Antibody contacts on the ribonuclease VapC

How can an antibody grip a surface that mixes charged helices with a loop of prolines and methionine? Charged groups need partners to replace the water they give up, while nonpolar groups need a close-fitting cover. This site on the ribonuclease VapC from Acidobacteriota poses both problems. All structures and outcomes here come from computational prediction and assessment of the interface, not from measurement.

The target sequence is: MGEVLQPPKAAEAEMTLLLDTSVIIDALRRRRGRREWLRSLVDEGHRLACCGISVAEVYSGMHPDETEITWNIAGSLEYVHISREAARHAGEMRTEWSRKGRILGLADAIIAAVALDFDLTLATDNRKDFPMPQLRFVELPTA

The starting antibody Fv is: VH: EVQLLESGGGLVQPGGSLRLSCAASGFTFSDYAMAWVRQAPGKGLEWVSLLRPGGDDTYYADSVKGRFTISRDNSKNTLFLQMNRLRVEDTAVYFCVRAHPRYLLVFPLWGRGTLVTVSS VL: DIQMTQSPSTLSASVGDRVTMTCRASQTISKKLAWYQQKPGKAPKLLIYQASSLESGIPSRFSGSGSGTEFTLTISSLQPDDVATYYCQQGYHGVTFGLGTKVEIK

Predicted structure:
Amino acid sequence: MGEVLQPPKAAEAEMTLLLDTSVIIDALRRRRGRREWLRSLVDEGHRLACCGISVAEVYSGMHPDETEITWNIAGSLEYVHISREAARHAGEMRTEWSRKGRILGLADAIIAAVALDFDLTLATDNRKDFPMPQLRFVELPTA
Amino acid sequence: EVQLLESGGGLVQPGGSLRLSCAASGFTFSDYAMAWVRQAPGKGLEWVSLLRPGGDDTYYADSVKGRFTISRDNSKNTLFLQMNRLRVEDTAVYFCVRAHPRYLLVFPLWGRGTLVTVSS
Amino acid sequence: DIQMTQSPSTLSASVGDRVTMTCRASQTISKKLAWYQQKPGKAPKLLIYQASSLESGIPSRFSGSGSGTEFTLTISSLQPDDVATYYCQQGYHGVTFGLGTKVEIK
């Protein structure tokens, strides 16, 4: 499952990247160079992960002819569970930011909470959707 | 030698302004998130503000939002805190801190602090 | 807002004693807790982060444990250099410090 994503032997720092839904979709559809970029991160010894909400969103938007590639790519990502605590944290973040005039999407809040609770680095093109100060982001290449 | 050195503290009247500076040395300043933490005399610690490495993502405690502005000049390895509309309750020692590279709300490196006194 | 309650507020012990102090969060903060030592007139020094990870350069007599809402800092054998105030700090939802535990030598 995740064995294909083993880090290299070098003493380089390893990151585990939690992929936002849009990054996964762009990789599936070979957009913005995302598939090649993700492959290069794996070659450098980094690990790629997703959580259940992104899996659901990917399959919700899947074209019929993408069934095999979606299965292969989603299956190669390390799956990180949405714990009860992360789900509560996501809800609390939505309430807090709503009181500040900012409406967070539920999927984004869940992705953020999973990243925080598992100390993952978030890969997203929509950094503005993740206003939490404790989140760590990776720089995405501009296509 | 890794160091953070604050300056710019002093005595100011309520409603006044002060600008704090923090000179960083011995590390790649632009790679780190930076923050300000304050401590009122005889009291505990209070986080004030955080600035991510890119310089555009700023965060403030509710008690200072709208009055304080955090900024950095990476070419001069300097962090700033512009403090406007100061209140007596802003009286504190202000510490410049460097955040942990992985855990951005963990603070491993602290300056010596600079005292800000707000009184009439 | 997550409140951090430290106990005891003051702790007196003899050199060589095993010392424990606690920090309780008003809601779960997972393992997002740090411990700091502060001596009078000095800046705080990070001891422990992520509840139990020892910061580089900190003596191994310091250890942290806990998860969720209850956390403990332990000094296995109190030394004179450990006289200080100890603060816990959560980083799960904003940043909040406890009010401190002052450690004294009898």

Numbering is sequential along each chain. Antibody residues are marked heavy or light, and all others belong to the target. Each design is compared with its parent, the best design so far.

Light His93, in CDR-L3, rests against Glu92, Met93 and Glu96 on a target helix and hydrogen-bonds to Glu96. What does asparagine in its place do?

Prediction: The change is deleterious, and the model cannot place the antibody reliably. Asparagine may be too small and polar to cover Met93.

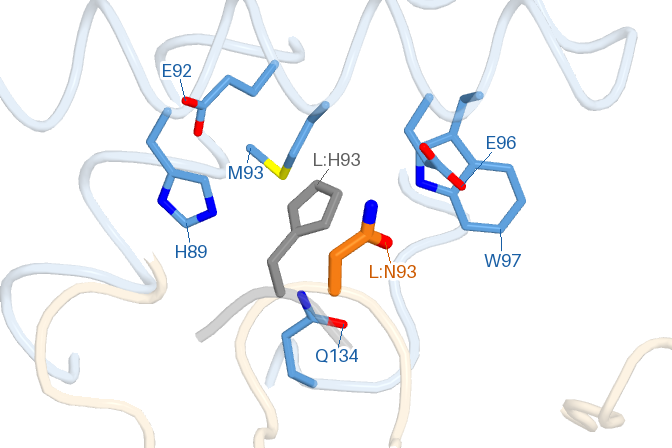
Asparagine in place of light His93 near Glu92, Met93 and Glu96, with the old side chain gray, the new one orange and target residues blue. Throughout, dashed lines are the polar contacts of just the one model drawn; the text counts only contacts that most of the models share.

Heavy Tyr59, in CDR-H2, lies against the target loop at Pro131, Met132 and Pro133. How does histidine fare in its place?

Prediction: It scores below the parent, with no dependable binding mode. Aromatic rings often stack well on proline, but this smaller, more polar ring probably fits less well.

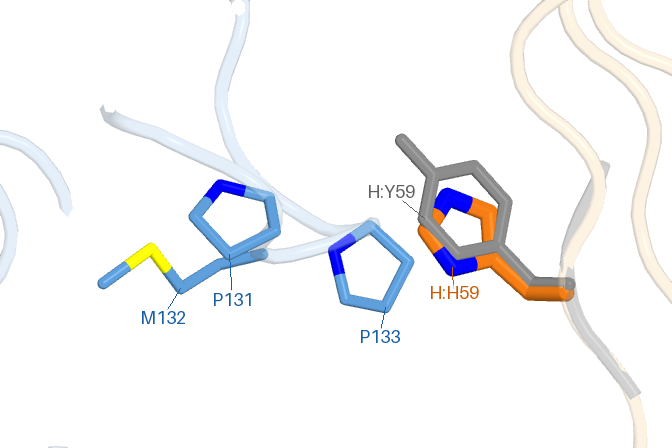
Histidine in place of heavy Tyr59, overlaid on the parent's pose beside Pro131, Met132 and Pro133.

Heavy Pro101 grazes Arg136, while light Tyr92 hydrogen-bonds to His89 and Gln134 and leans on His89 and Asp117. What follows from leucine in place of heavy Pro101, phenylalanine in place of light Tyr92 and glutamine in place of heavy Tyr59 on the proline loop?

Prediction: This is a poorer predicted binder, of uncertain orientation. A ring, a hydroxyl and a backbone constraint disappear together, so no single loss can be blamed.

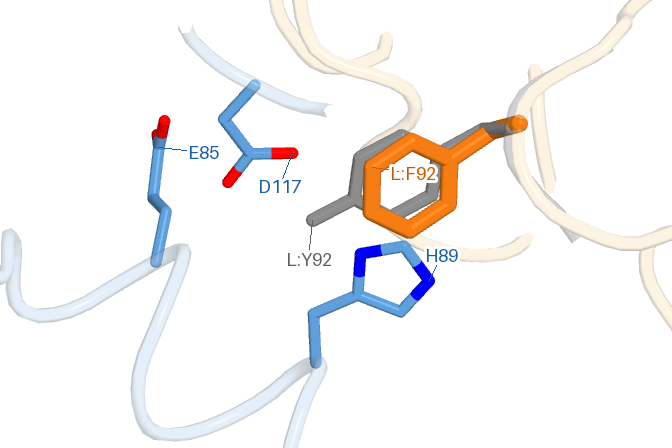
Phenylalanine in place of light Tyr92, overlaid on the parent's pose near Glu85, His89 and Asp117.

What about leucine in place of heavy Tyr59, against those same prolines?

Prediction: It is expected to hurt, and no clear docking emerges. Nonpolar character alone seems insufficient without tyrosine's shape.

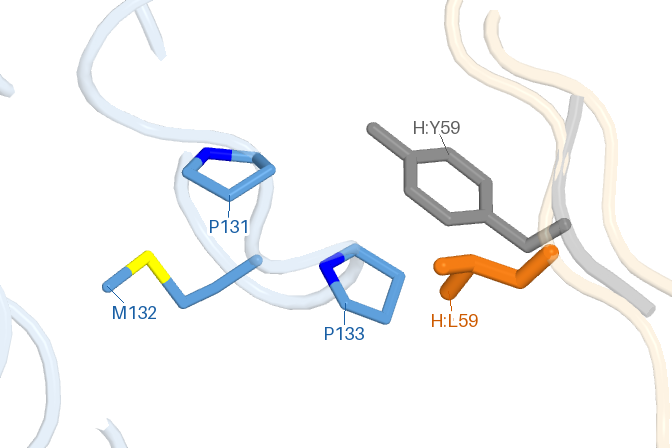
Leucine in place of heavy Tyr59, overlaid on the parent's pose beside Pro131, Met132 and Pro133.

Heavy Arg52, in CDR-H2, hydrogen-bonds to the backbone of Pro133 and Leu135, rests on Phe137 and sits near the like-charged Arg127. What happens with valine in its place?

Prediction: The modelled interface deteriorates and the pose becomes uncertain. Losing the backbone bonds probably outweighs any relief from repulsion.

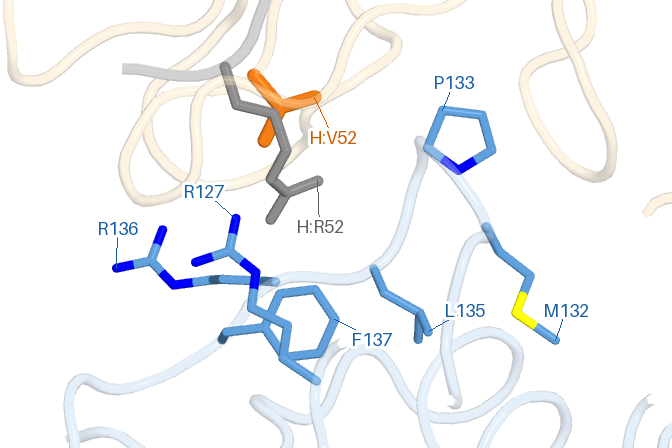
Valine in place of heavy Arg52, overlaid on the parent's pose near Arg127, Pro133, Leu135 and Phe137.

How does the antibody respond to serine in place of light Tyr92, the ring against His89 and Asp117?

Prediction: The design scores below its parent and finds no settled position. Serine keeps a hydroxyl but presumably lacks the reach and surface to cover His89.

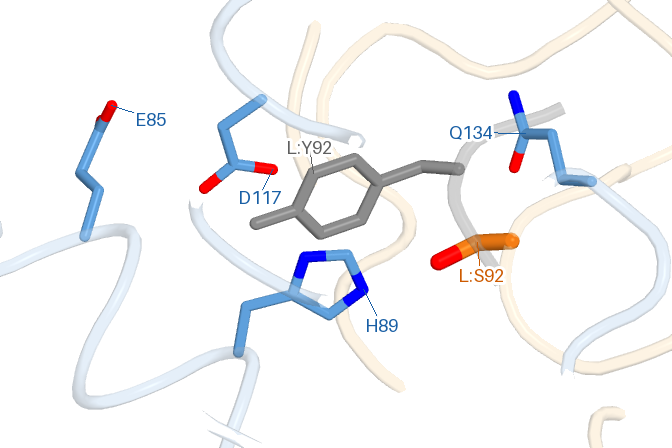
Serine in place of light Tyr92, near His89, Asp117 and Gln134.

And asparagine in place of heavy Arg52, where the target backbone accepts hydrogen bonds?

Prediction: This is deleterious too, without a trustworthy pose. Asparagine can donate hydrogen bonds but, like valine, is probably too short.

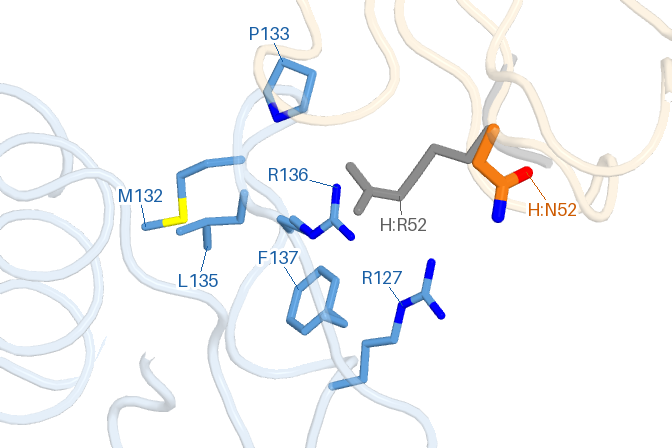
Asparagine in place of heavy Arg52, overlaid on the parent's pose near Pro133, Leu135 and Phe137.

Light Lys32, in CDR-L1, forms a salt bridge with Asp119 and a hydrogen bond to the Leu116 backbone. What comes of isoleucine in its place, with isoleucine in place of heavy Tyr59 on the prolines and valine in place of light Tyr92 on His89?

Prediction: The combination is expected to hurt, and its placement is unresolved. It removes a charge and both rings, any of which may matter.

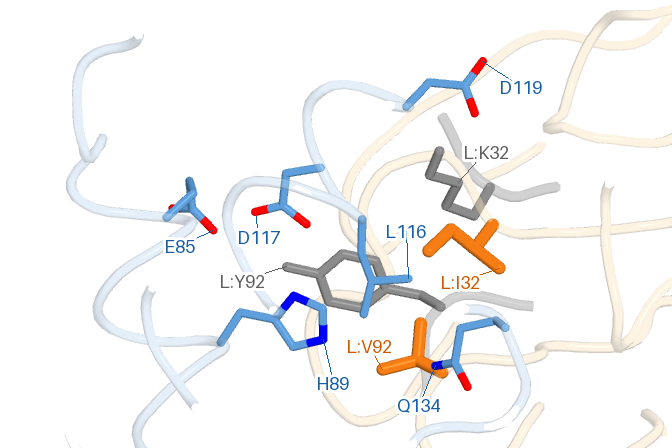
Valine in place of light Tyr92 and isoleucine in place of light Lys32, near His89, Leu116 and Asp119.

Heavy Tyr103, in CDR-H3, presses against Asp119. What about phenylalanine in its place, with arginine in place of light Lys32 beside that aspartate and valine in place of light Tyr92 on His89?

Prediction: This is a poorer predicted binder, again lacking a firm pose. Given the serine result, valine is a suspect, but the changes cannot be separated.

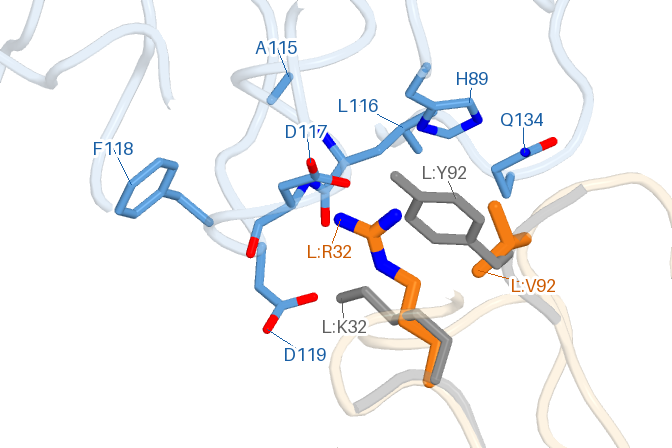
Valine in place of light Tyr92 and arginine in place of light Lys32, overlaid on the parent's pose near His89, Leu116 and Asp119.

What does lysine in place of heavy Tyr103 do next to Asp119?

Prediction: It scores below the parent, with no reliable arrangement. Asp119 already pairs with light Lys32, so another charge may not repay the lost ring.

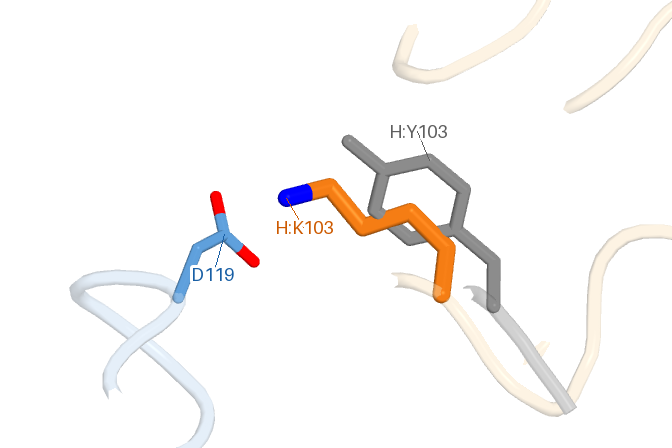
Lysine in place of heavy Tyr103, beside Asp119.

Heavy Arg102 brushes Asp119 and Arg136, light His93 sits on the helix at Glu92, Met93 and Glu96, and light Gly94 just reaches Gln134. What about lysine in place of heavy Arg102, leucine in place of light His93 and threonine in place of light Gly94?

Prediction: The modelled interface improves, and this design becomes the parent. The lysine packs against Asp119 and the like-charged Arg136, the leucine covers Glu92 and Met93 without histidine's bond to Glu96, and the threonine skims Glu96 and Lys100. Light Tyr92 leaves Asp117 and bonds to Glu92. Closer packing may explain the gain, though no change can claim it alone.

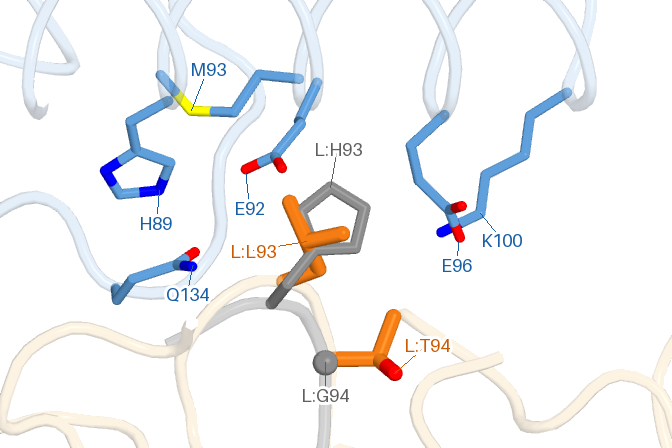
Leucine in place of light His93 and threonine in place of light Gly94, near Glu92, Met93, Glu96 and Lys100.

Light Gly91, in CDR-L3, makes only glancing contact with Gln134. What does isoleucine in its place do?

Prediction: It is strongly beneficial and is carried forward. Its backbone hydrogen-bonds to Gln134, so the branched side chain may act indirectly, by steadying the loop. Heavy Leu50 now meets Pro133, light Thr94 bonds to Glu96, and heavy Arg52 bonds to the Met132 backbone while losing its close approach to Arg127.

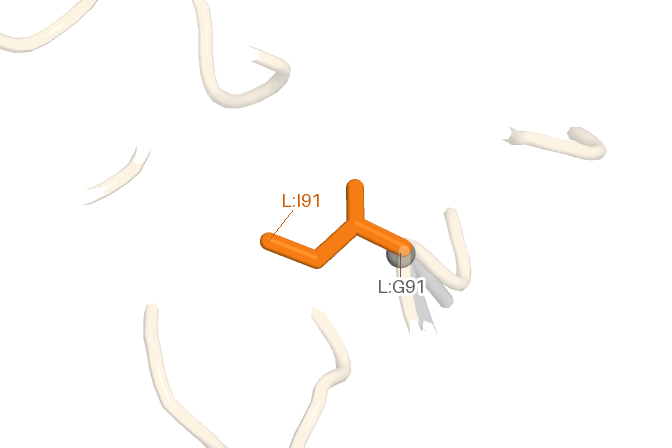
Isoleucine in place of light Gly91, with no target residue near enough to draw.

Heavy Asp31, in CDR-H1, lies at the edge of contact with Lys9. What about arginine in its place?

Prediction: The change is neutral, and the parent stays. Arginine makes no lasting contact, suggesting that charge matters little at this fringe.

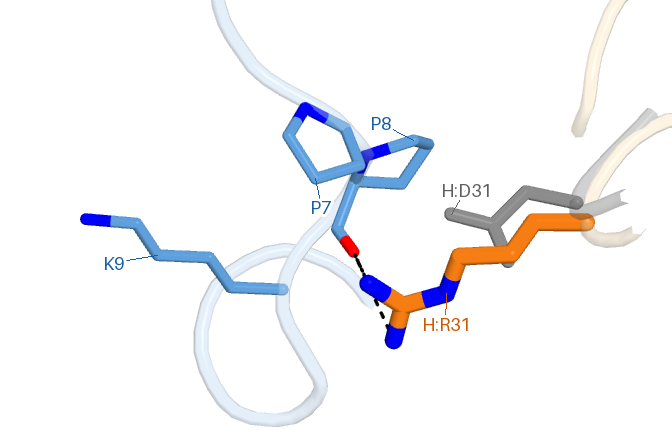
Arginine in place of heavy Asp31, near Pro7, Pro8 and Lys9.

Light Tyr92 now holds His89 and Glu92, light Leu93 covers Glu92, Met93 and Glu96, and heavy Tyr59 spans the proline loop. What follows from arginine in place of both light residues and valine in place of heavy Tyr59?

Prediction: The design scores far below its parent. Light Arg92 pairs with Glu85 and light Arg93 with Glu96, but Met93 loses its leucine cover, valine reaches only Pro133, and light Gln27 releases Glu92. The salt bridges apparently cannot offset these combined losses.

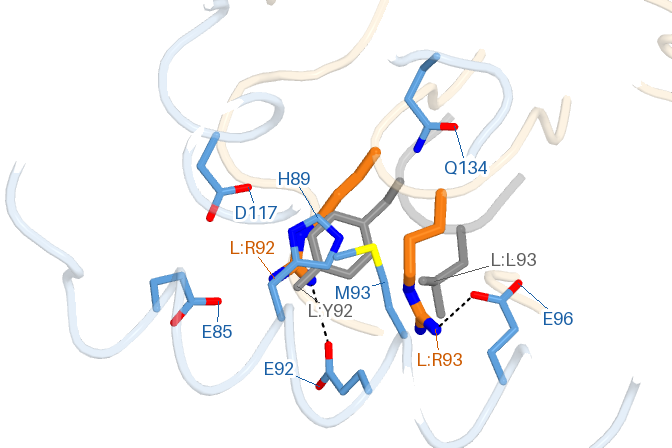
Arginine in place of light Tyr92 and light Leu93, near Glu85, His89, Met93 and Glu96.

How does tryptophan fare in place of heavy Tyr59, along Pro131, Met132 and Pro133?

Prediction: The modelled interface deteriorates sharply. Tryptophan touches Trp97 and Pro133 but leaves Pro131 and Met132, while light Thr94 loses its bonds to Glu96 and Gln134. The larger ring probably disturbs the neighbouring fit.

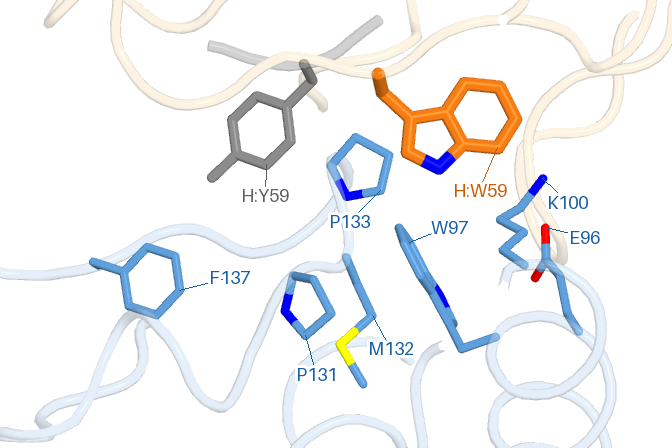
Tryptophan in place of heavy Tyr59, near Trp97, Pro131, Met132 and Pro133.

Heavy Asp56, in CDR-H2, has no persistent target contact. What about glycine in its place?

Prediction: It scores about level with the parent, which is retained. Glycine makes no stable contact either, so little seems to be at stake.

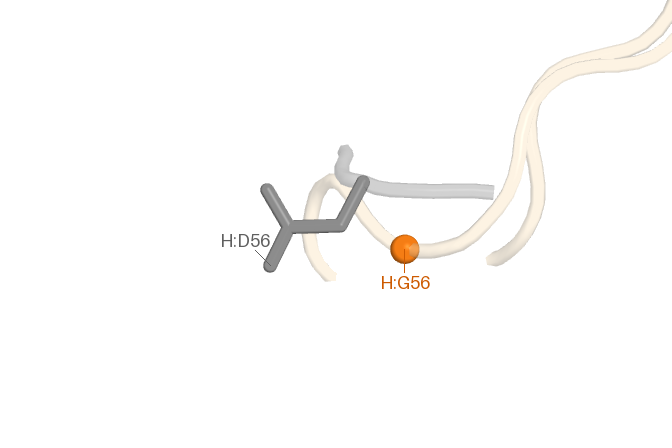
Glycine in place of heavy Asp56, with no target residue near enough to draw.

Heavy Leu104, in CDR-H3, rests on Arg136. What does proline in its place do?

Prediction: This is a better predicted binder and is kept. Proline packs against Gln134 and Leu135, and the heavy Pro101 backbone bonds to Arg136. Light Gln50 bonds to Asp119 and heavy Asp62 pairs with Lys100, although light Thr94 releases Glu96. Proline may hold CDR-H3 in a shape that suits this stretch.

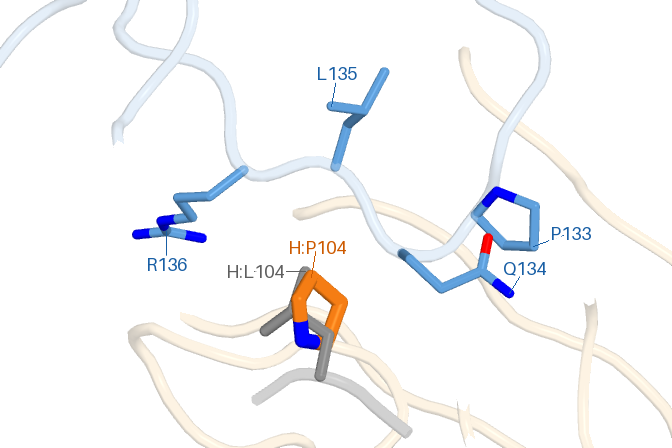
Proline in place of heavy Leu104, near Gln134, Leu135 and Arg136.

That design is the best overall, carrying heavy Lys102 and Pro104 with light Ile91, Leu93 and Thr94. It scores far above the start, and its interface is predicted with confidence.

Its sequence is: VH: EVQLLESGGGLVQPGGSLRLSCAASGFTFSDYAMAWVRQAPGKGLEWVSLLRPGGDDTYYADSVKGRFTISRDNSKNTLFLQMNRLRVEDTAVYFCVRAHPKYPLVFPLWGRGTLVTVSS VL: DIQMTQSPSTLSASVGDRVTMTCRASQTISKKLAWYQQKPGKAPKLLIYQASSLESGIPSRFSGSGSGTEFTLTISSLQPDDVATYYCQQIYLTVTFGLGTKVEIK

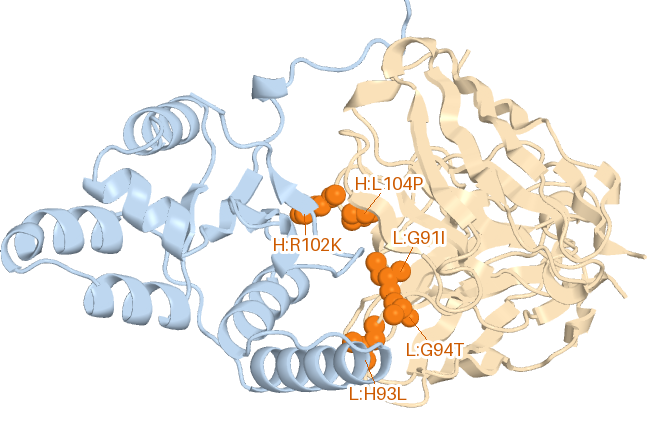
The final complex, with the target pale blue, the antibody pale orange and the changed side chains as orange spheres.

So what does this target want? Along Pro131 to Phe137, the predictions favor tyrosine at heavy 59 over the prolines and a long hydrogen-bond donor, arginine, at heavy 52. They favor isoleucine at light 91 and proline at heavy 104, probably for loop shape around Gln134. On the helix they favor tyrosine at light 92 against His89 and Glu92, with leucine at light 93 over Met93, though leucine is supported only alongside heavy Lys102 and light Thr94. Around Asp119, the favored design keeps the ring of heavy Tyr103, the charge of light Lys32 and the amide of light Gln50. The predictions argue against shortening heavy Arg52, resizing heavy Tyr59, or trading close packing for extra charge.